Side-chain swaps in a minibinder against a Rhodospirillaceae thioesterase

Target, a thioesterase from a Rhodospirillaceae bacterium (possibly one domain of the protein): MIEQKPIKVDLGMRVEPEWIDYNGHMNVAYYLLAFDKVVDEFNNKLGLGPNYKKDTNKTTFALESHIVWIKEMLLGERINFTIQLLDHDKKRIHLFITMLHNEGNIEVATYEVLSMHIDLTTKKSCAFPEKIQKKIETIMNNQRNINRPKLSGSKIAIRRQKFSN

Starting binder, 91 residues: DRIRDYRRDIRIDLGGRDLRVEIEAIIDKERREARARLRVYDDRFFGGRPYIFAMVGLNVDPDEILDFARIAIAALLDKLEDYEELAERRQ

The site centered on a target strand running through F61 to W69. The binder laid its fourth strand alongside, with I52, A54, V56 and L58 making backbone hydrogen bonds to target L63, S65, I67 and W69. The binder's helix reached target V28, A29, L32 and D36, while its loop residues F45 and F46 met target F61. All complexes described here were modeled, and all binding outcomes were computed rather than measured. Each design was built on, and compared with, the best one so far, called the incumbent.

Design 1. I52->D was predicted to impair binding. In the binder's pairing strand, I52 had hydrogen-bonded through its backbone to target L63 and S65 and rested its side chain against E64. The variant could not be placed with confidence. Aspartate favors strands poorly and would put a negative charge beside the target's glutamate, either of which could have contributed.

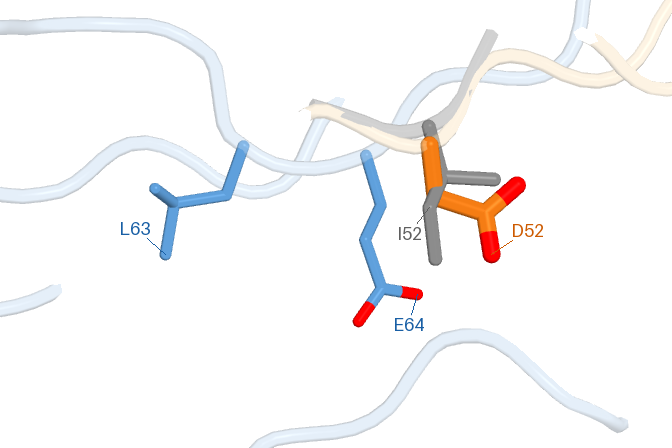
I52->D near target L63 and E64, with the old side chain in gray, the new one in orange and target residues in blue. In every panel, a dashed line is a polar contact in that particular model; some don't hold up in repeat predictions, and the text doesn't count them.

Design 2. I52->V was expected to reduce affinity, and its model gave no reliable contacts. Valine is uncharged and well suited to strands, so charge and strand preference could not be the whole story here. The carbon it lacks may have mattered for covering the stem of target E64.

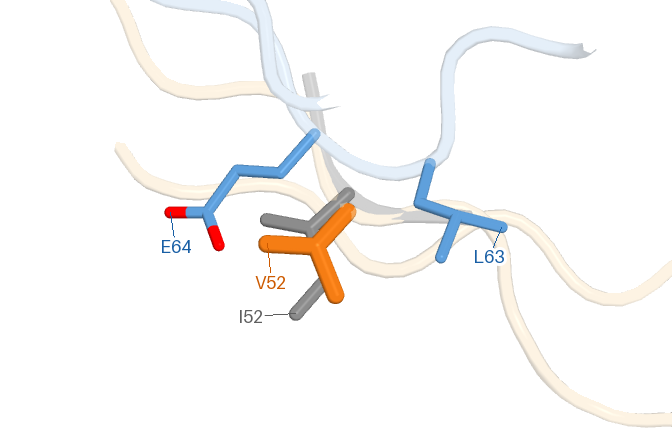
I52->V beside target L63 and E64.

Design 3. With I52->Q, binding was predicted to be impaired, and the binder's position was uncertain. Glutamine is long enough to reach target E64, but it is polar and lacks isoleucine's branch near the backbone. Length alone apparently did not substitute for a branched, nonpolar shape.

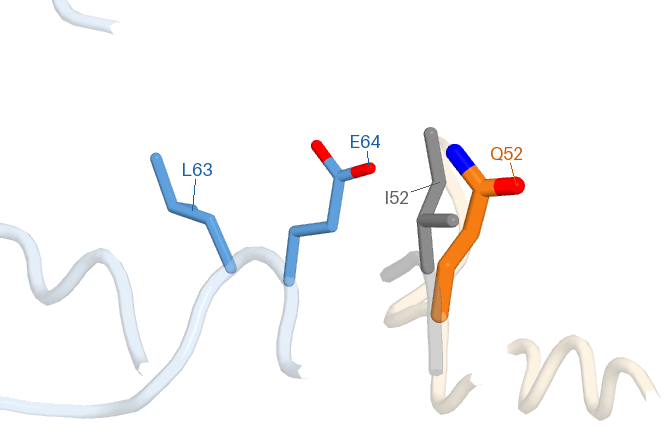
I52->Q with target L63 and E64.

Design 4. F45->V was expected to lower affinity. The binder's loop phenylalanine had leaned against target F61, and the variant had no dependable placement. Valine probably lacked the reach and flat surface to replace that contact between rings.

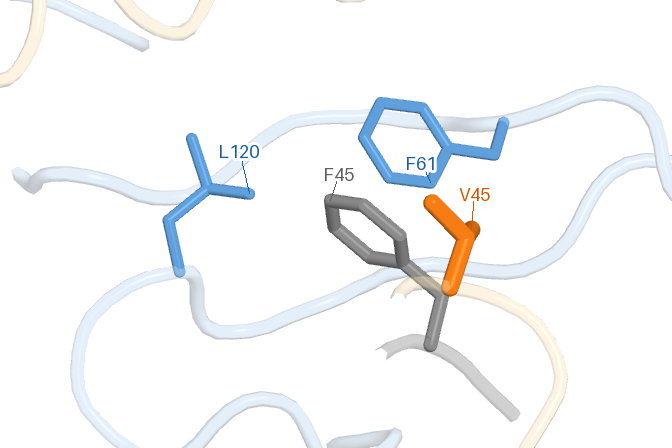
F45->V near target F61 and L120.

Design 5. V56->L was predicted to impair binding severely. Binder V56 had touched target H66 while its backbone paired with I67 and W69. No trustworthy arrangement emerged with leucine, which is larger and branches farther from the backbone. It may have crowded the paired strands or held their geometry less well.

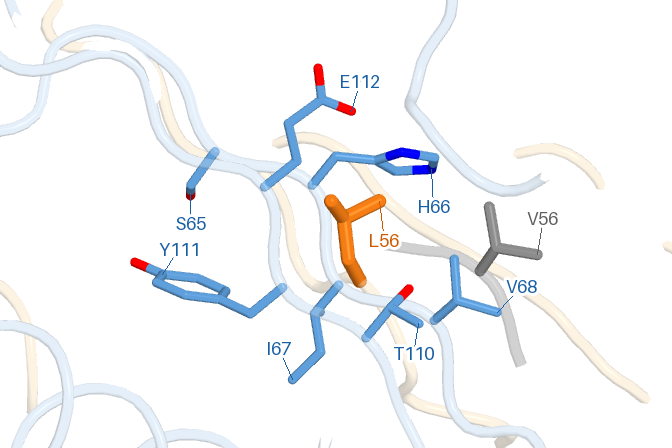
V56->L laid onto the incumbent's pose, with nearby target residues including H66, I67 and V68.

Design 6. F53->V was expected to reduce affinity. From the binder's pairing strand, F53 had reached target L32, S65 and I67, bridging a helix and a strand. The new complex was too uncertain to interpret, but valine would plausibly leave much of that largely nonpolar space empty.

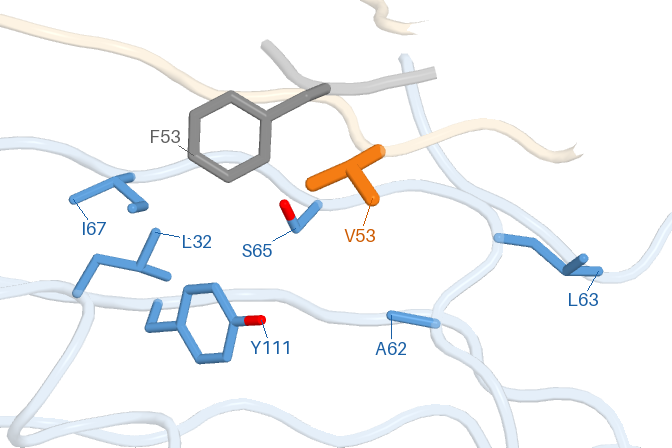
F53->V among target residues including L32, S65 and I67.

Design 7. For R90->L, the prediction was impaired binding. Near the binder's C-terminus, R90 had lain against target K54 and N57, and the variant found no convincing position. Leucine may have suited this polar edge less well, though such peripheral contacts did not clearly explain the result.

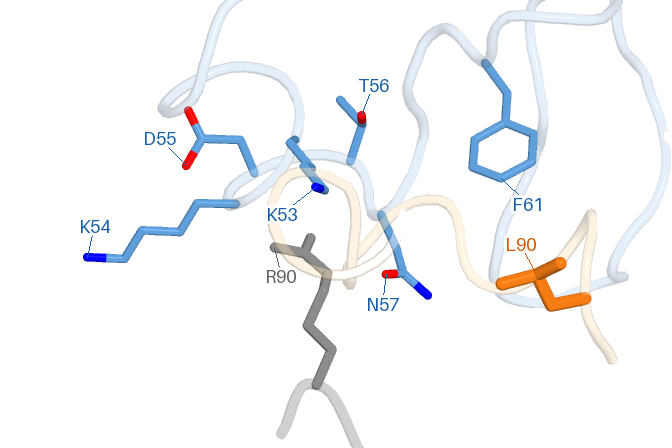
R90->L laid onto the incumbent's pose, near target residues including K54 and N57.

Design 8. I52->R was predicted to impair binding. Arginine could in principle have formed a salt bridge with target E64, yet no credible complex resulted. With acidic, basic, neutral polar and smaller nonpolar replacements all faring worse, isoleucine's particular size and shape seemed the likeliest requirement in the starting binder.

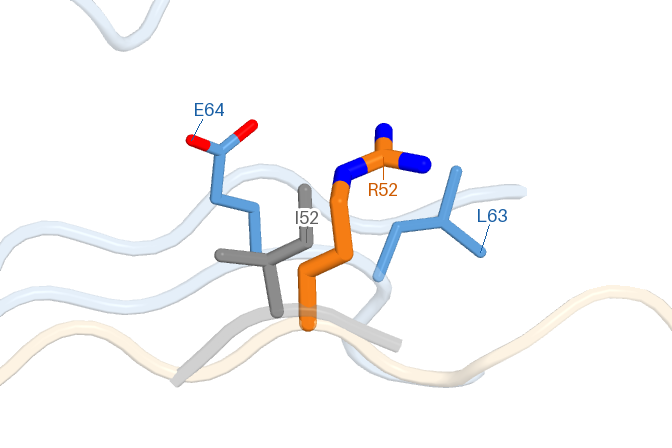
I52->R next to target L63 and E64.

Design 9. F53->H was expected to weaken affinity, and the binder's placement was unresolved. Histidine kept a ring at the position that had faced target L32, S65 and I67, but a smaller, more polar one. As with valine, the loss of nonpolar surface was a plausible cause.

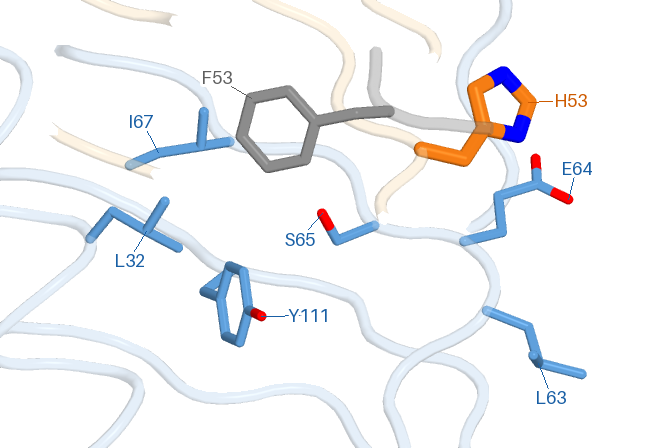
F53->H with surrounding target residues including L32, S65 and I67.

Design 10. A54->S was predicted to improve binding greatly. Binder A54 had paired with target S65 and I67 and touched H66. Serine kept the backbone pairing and added hydrogen bonds to H66 and the backbone of S65, suggesting that a small hydroxyl suited this tight, polar spot. The binder also shifted: its F45 gained target I118 and K123, its Y51 moved from A62 to F61, and its L58 and F68 left V68 and V28, respectively. This design became the incumbent.

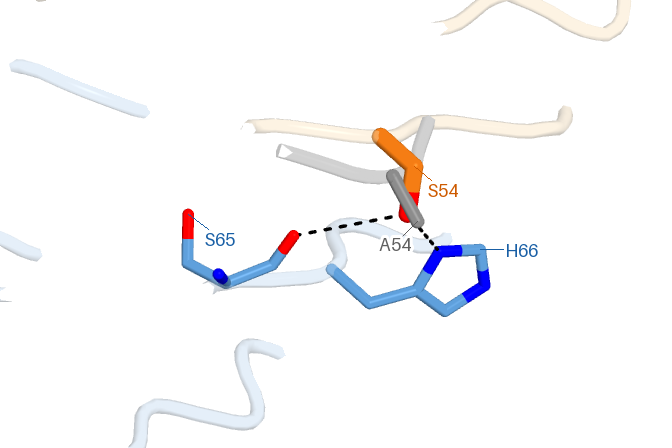
A54->S beside target S65 and H66.

Design 11. F53->Y, made with S54 in place, was expected to reduce affinity sharply. Binder F53 had only grazed target S65 in this incumbent, yet the tyrosine variant could not be positioned reliably. The added hydroxyl may have lacked room or a partner, but the sparse contacts did not account for so large an effect.

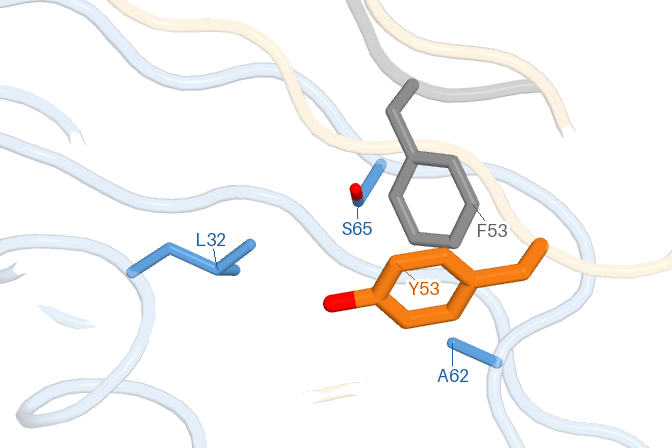
F53->Y laid onto the incumbent's pose, near target L32, A62 and S65.

Design 12. I71->Q was expected to enhance affinity greatly. In the binder's helix, I71 had pressed against target A29, Y30, L32 and L33, whereas glutamine touched V28 in a repositioned complex. Binder L58 recovered its contact with target V68 and its backbone bond to W69, and F68 returned to V28. Binder F45 lost target L120, and F46 and Y51 lost F61. The flexible side chain may have let the helix settle and the end of the strand pair up again. This design, carrying S54 and Q71, became the incumbent.

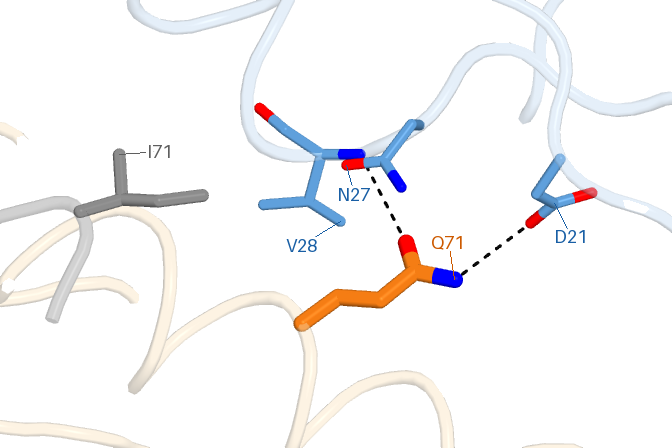
I71->Q near target D21, N27 and V28, with the old binder laid onto the new pose.

Design 13. K79->Q was predicted to impair binding substantially. From the binder's helix, K79 had lain against target L32 and formed a salt bridge with D36. Neutral glutamine made neither contact and met F61 instead. As the binder moved, its Y83 lost target A62, its F46 lost M116, and its R37 approached the like-charged K155. The salt bridge had probably helped to locate the helix.

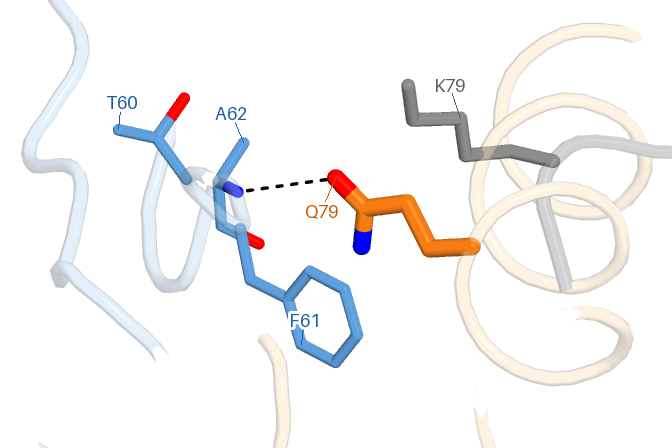
K79->Q near target T60, F61 and A62, with the old binder laid onto the new pose.

Design 14. F53->Y, now on the incumbent with both S54 and Q71, was expected to reduce affinity markedly. Here binder F53 had rested against target A62 and L63, and tyrosine left the complex poorly defined. Taken with the earlier swaps at this position, the result suggested a need for a full-sized ring without polar groups.

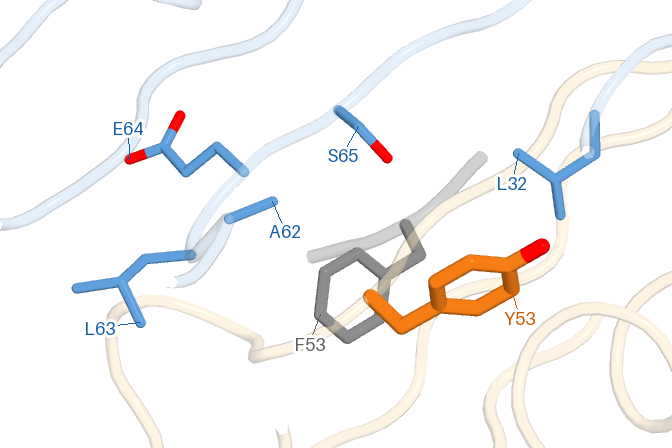
F53->Y laid onto the incumbent's pose, with target residues including L32, A62 and L63.

Design 15. E64->R was predicted to impair binding heavily. The binder's loop glutamate had sat near the like-charged target E72, while arginine formed a salt bridge with D21 and touched N23. Elsewhere, however, binder F46 lost target L63 and M116, and Y83 lost A62. Those losses may have outweighed the better charge pairing at the rim.

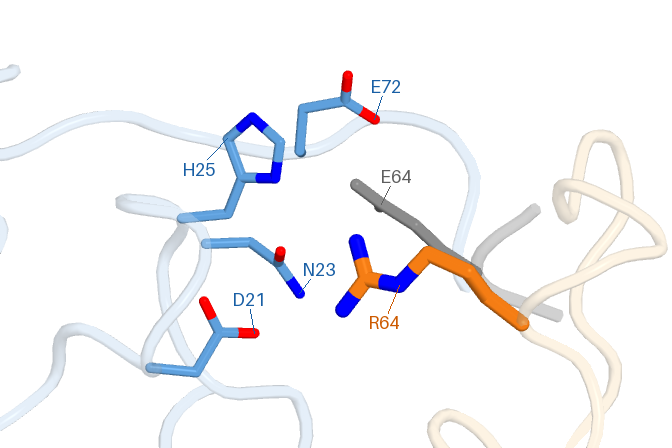
Binder swap E64->R with target D21, N23, H25 and E72.

Design 16. A large drop in affinity was expected from A75->L. In the binder's helix, alanine had fitted against target A29, whereas leucine reached L32, L33 and D36 and the binder was displaced. Despite some gains, including binder F45 with target L120, F46 lost M116, and L58 lost both V68 and its backbone bond to W69. The extra bulk probably levered the end of the strand away.

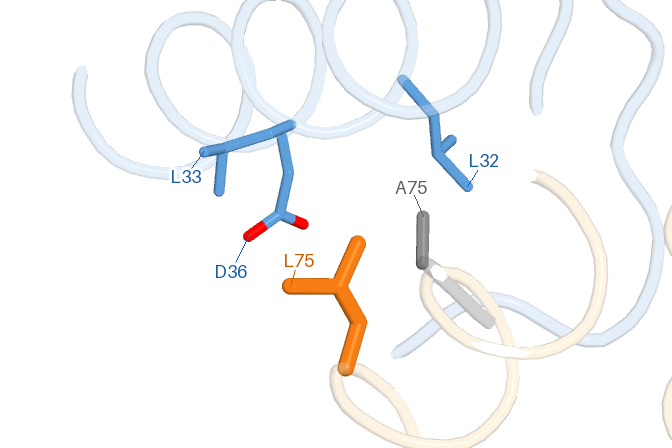
A75->L near target L32, L33 and D36, with the old binder laid onto the new pose.

Design 17. Y51->H was predicted to impair binding strongly. At the start of the binder's pairing strand, tyrosine had contacted target L63. Histidine instead touched F61 and hydrogen-bonded to the backbone of A62. In the altered arrangement, binder Y83 lost its own hydrogen bond and contact with A62, and E85 lost its salt bridge to target K53. Histidine may have competed with Y83 for that stretch of backbone.

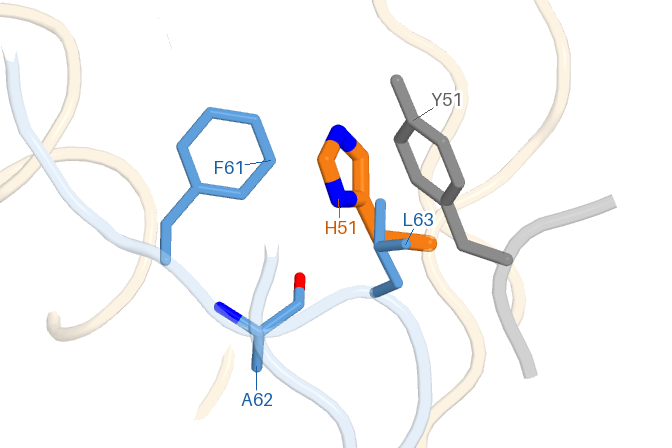
Y51->H with target F61, A62 and L63.

Design 18. D67->S was expected to reduce affinity considerably. Neither side chain at this position in the binder's helix made a lasting contact with the target. The binder nevertheless shifted: its Y51 gained target A62 and S65, but F46 lost L63, and M55 lost V28 and I67. Direct contacts did not explain the result, and aspartate may have acted through the binder's own structure.

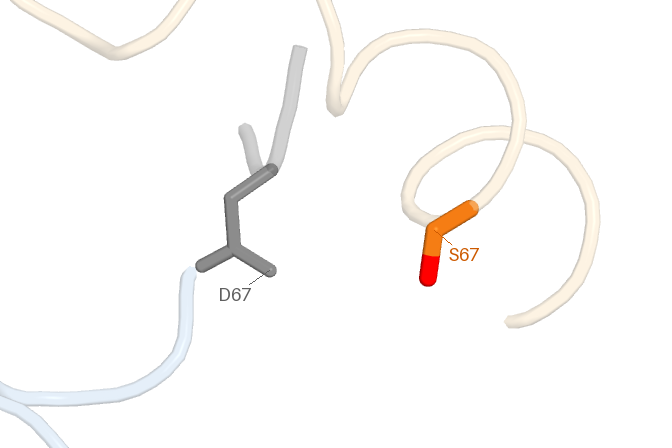
Binder swap D67->S, with the old binder laid onto the new pose and no target residue close enough to be drawn.

The best overall was design 12, carrying A54->S + I71->Q. It was predicted to bind far better than the starting binder, and its interface was modeled with confidence.

Final binder: DRIRDYRRDIRIDLGGRDLRVEIEAIIDKERREARARLRVYDDRFFGGRPYIFSMVGLNVDPDEILDFARQAIAALLDKLEDYEELAERRQ

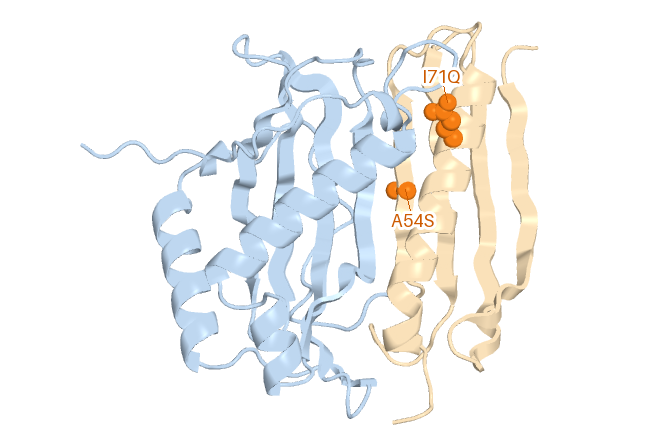
The whole final complex, with the target in pale blue, the binder in pale orange and the side chains that differ from the start as orange spheres.

The predictions favored a binder that paired its strand with target L63 through W69, using backbone bonds from positions 52, 54, 56 and 58. Along that strand they favored isoleucine at 52, an unsubstituted phenyl ring at 53, valine rather than leucine at 56, and serine at 54 to hydrogen-bond with target S65 and H66. Binder F45 and Y51 both fared better than smaller replacements, and together with the untested F46 they covered target L63 and its nonpolar neighbors.

On the binder's helix, the predictions favored glutamine at 71 beside target V28, a small alanine at 75 against A29, and lysine at 79 paired with D36. They also favored leaving D67 and the loop residues E64 and R90 as they were. The swaps to avoid were those that added bulk at binder 56 or 75, put polar groups at 53, or gained a local contact while dislodging F46, L58 or Y83. A new salt bridge or hydrogen bond was no guarantee of better predicted binding when contacts elsewhere were lost.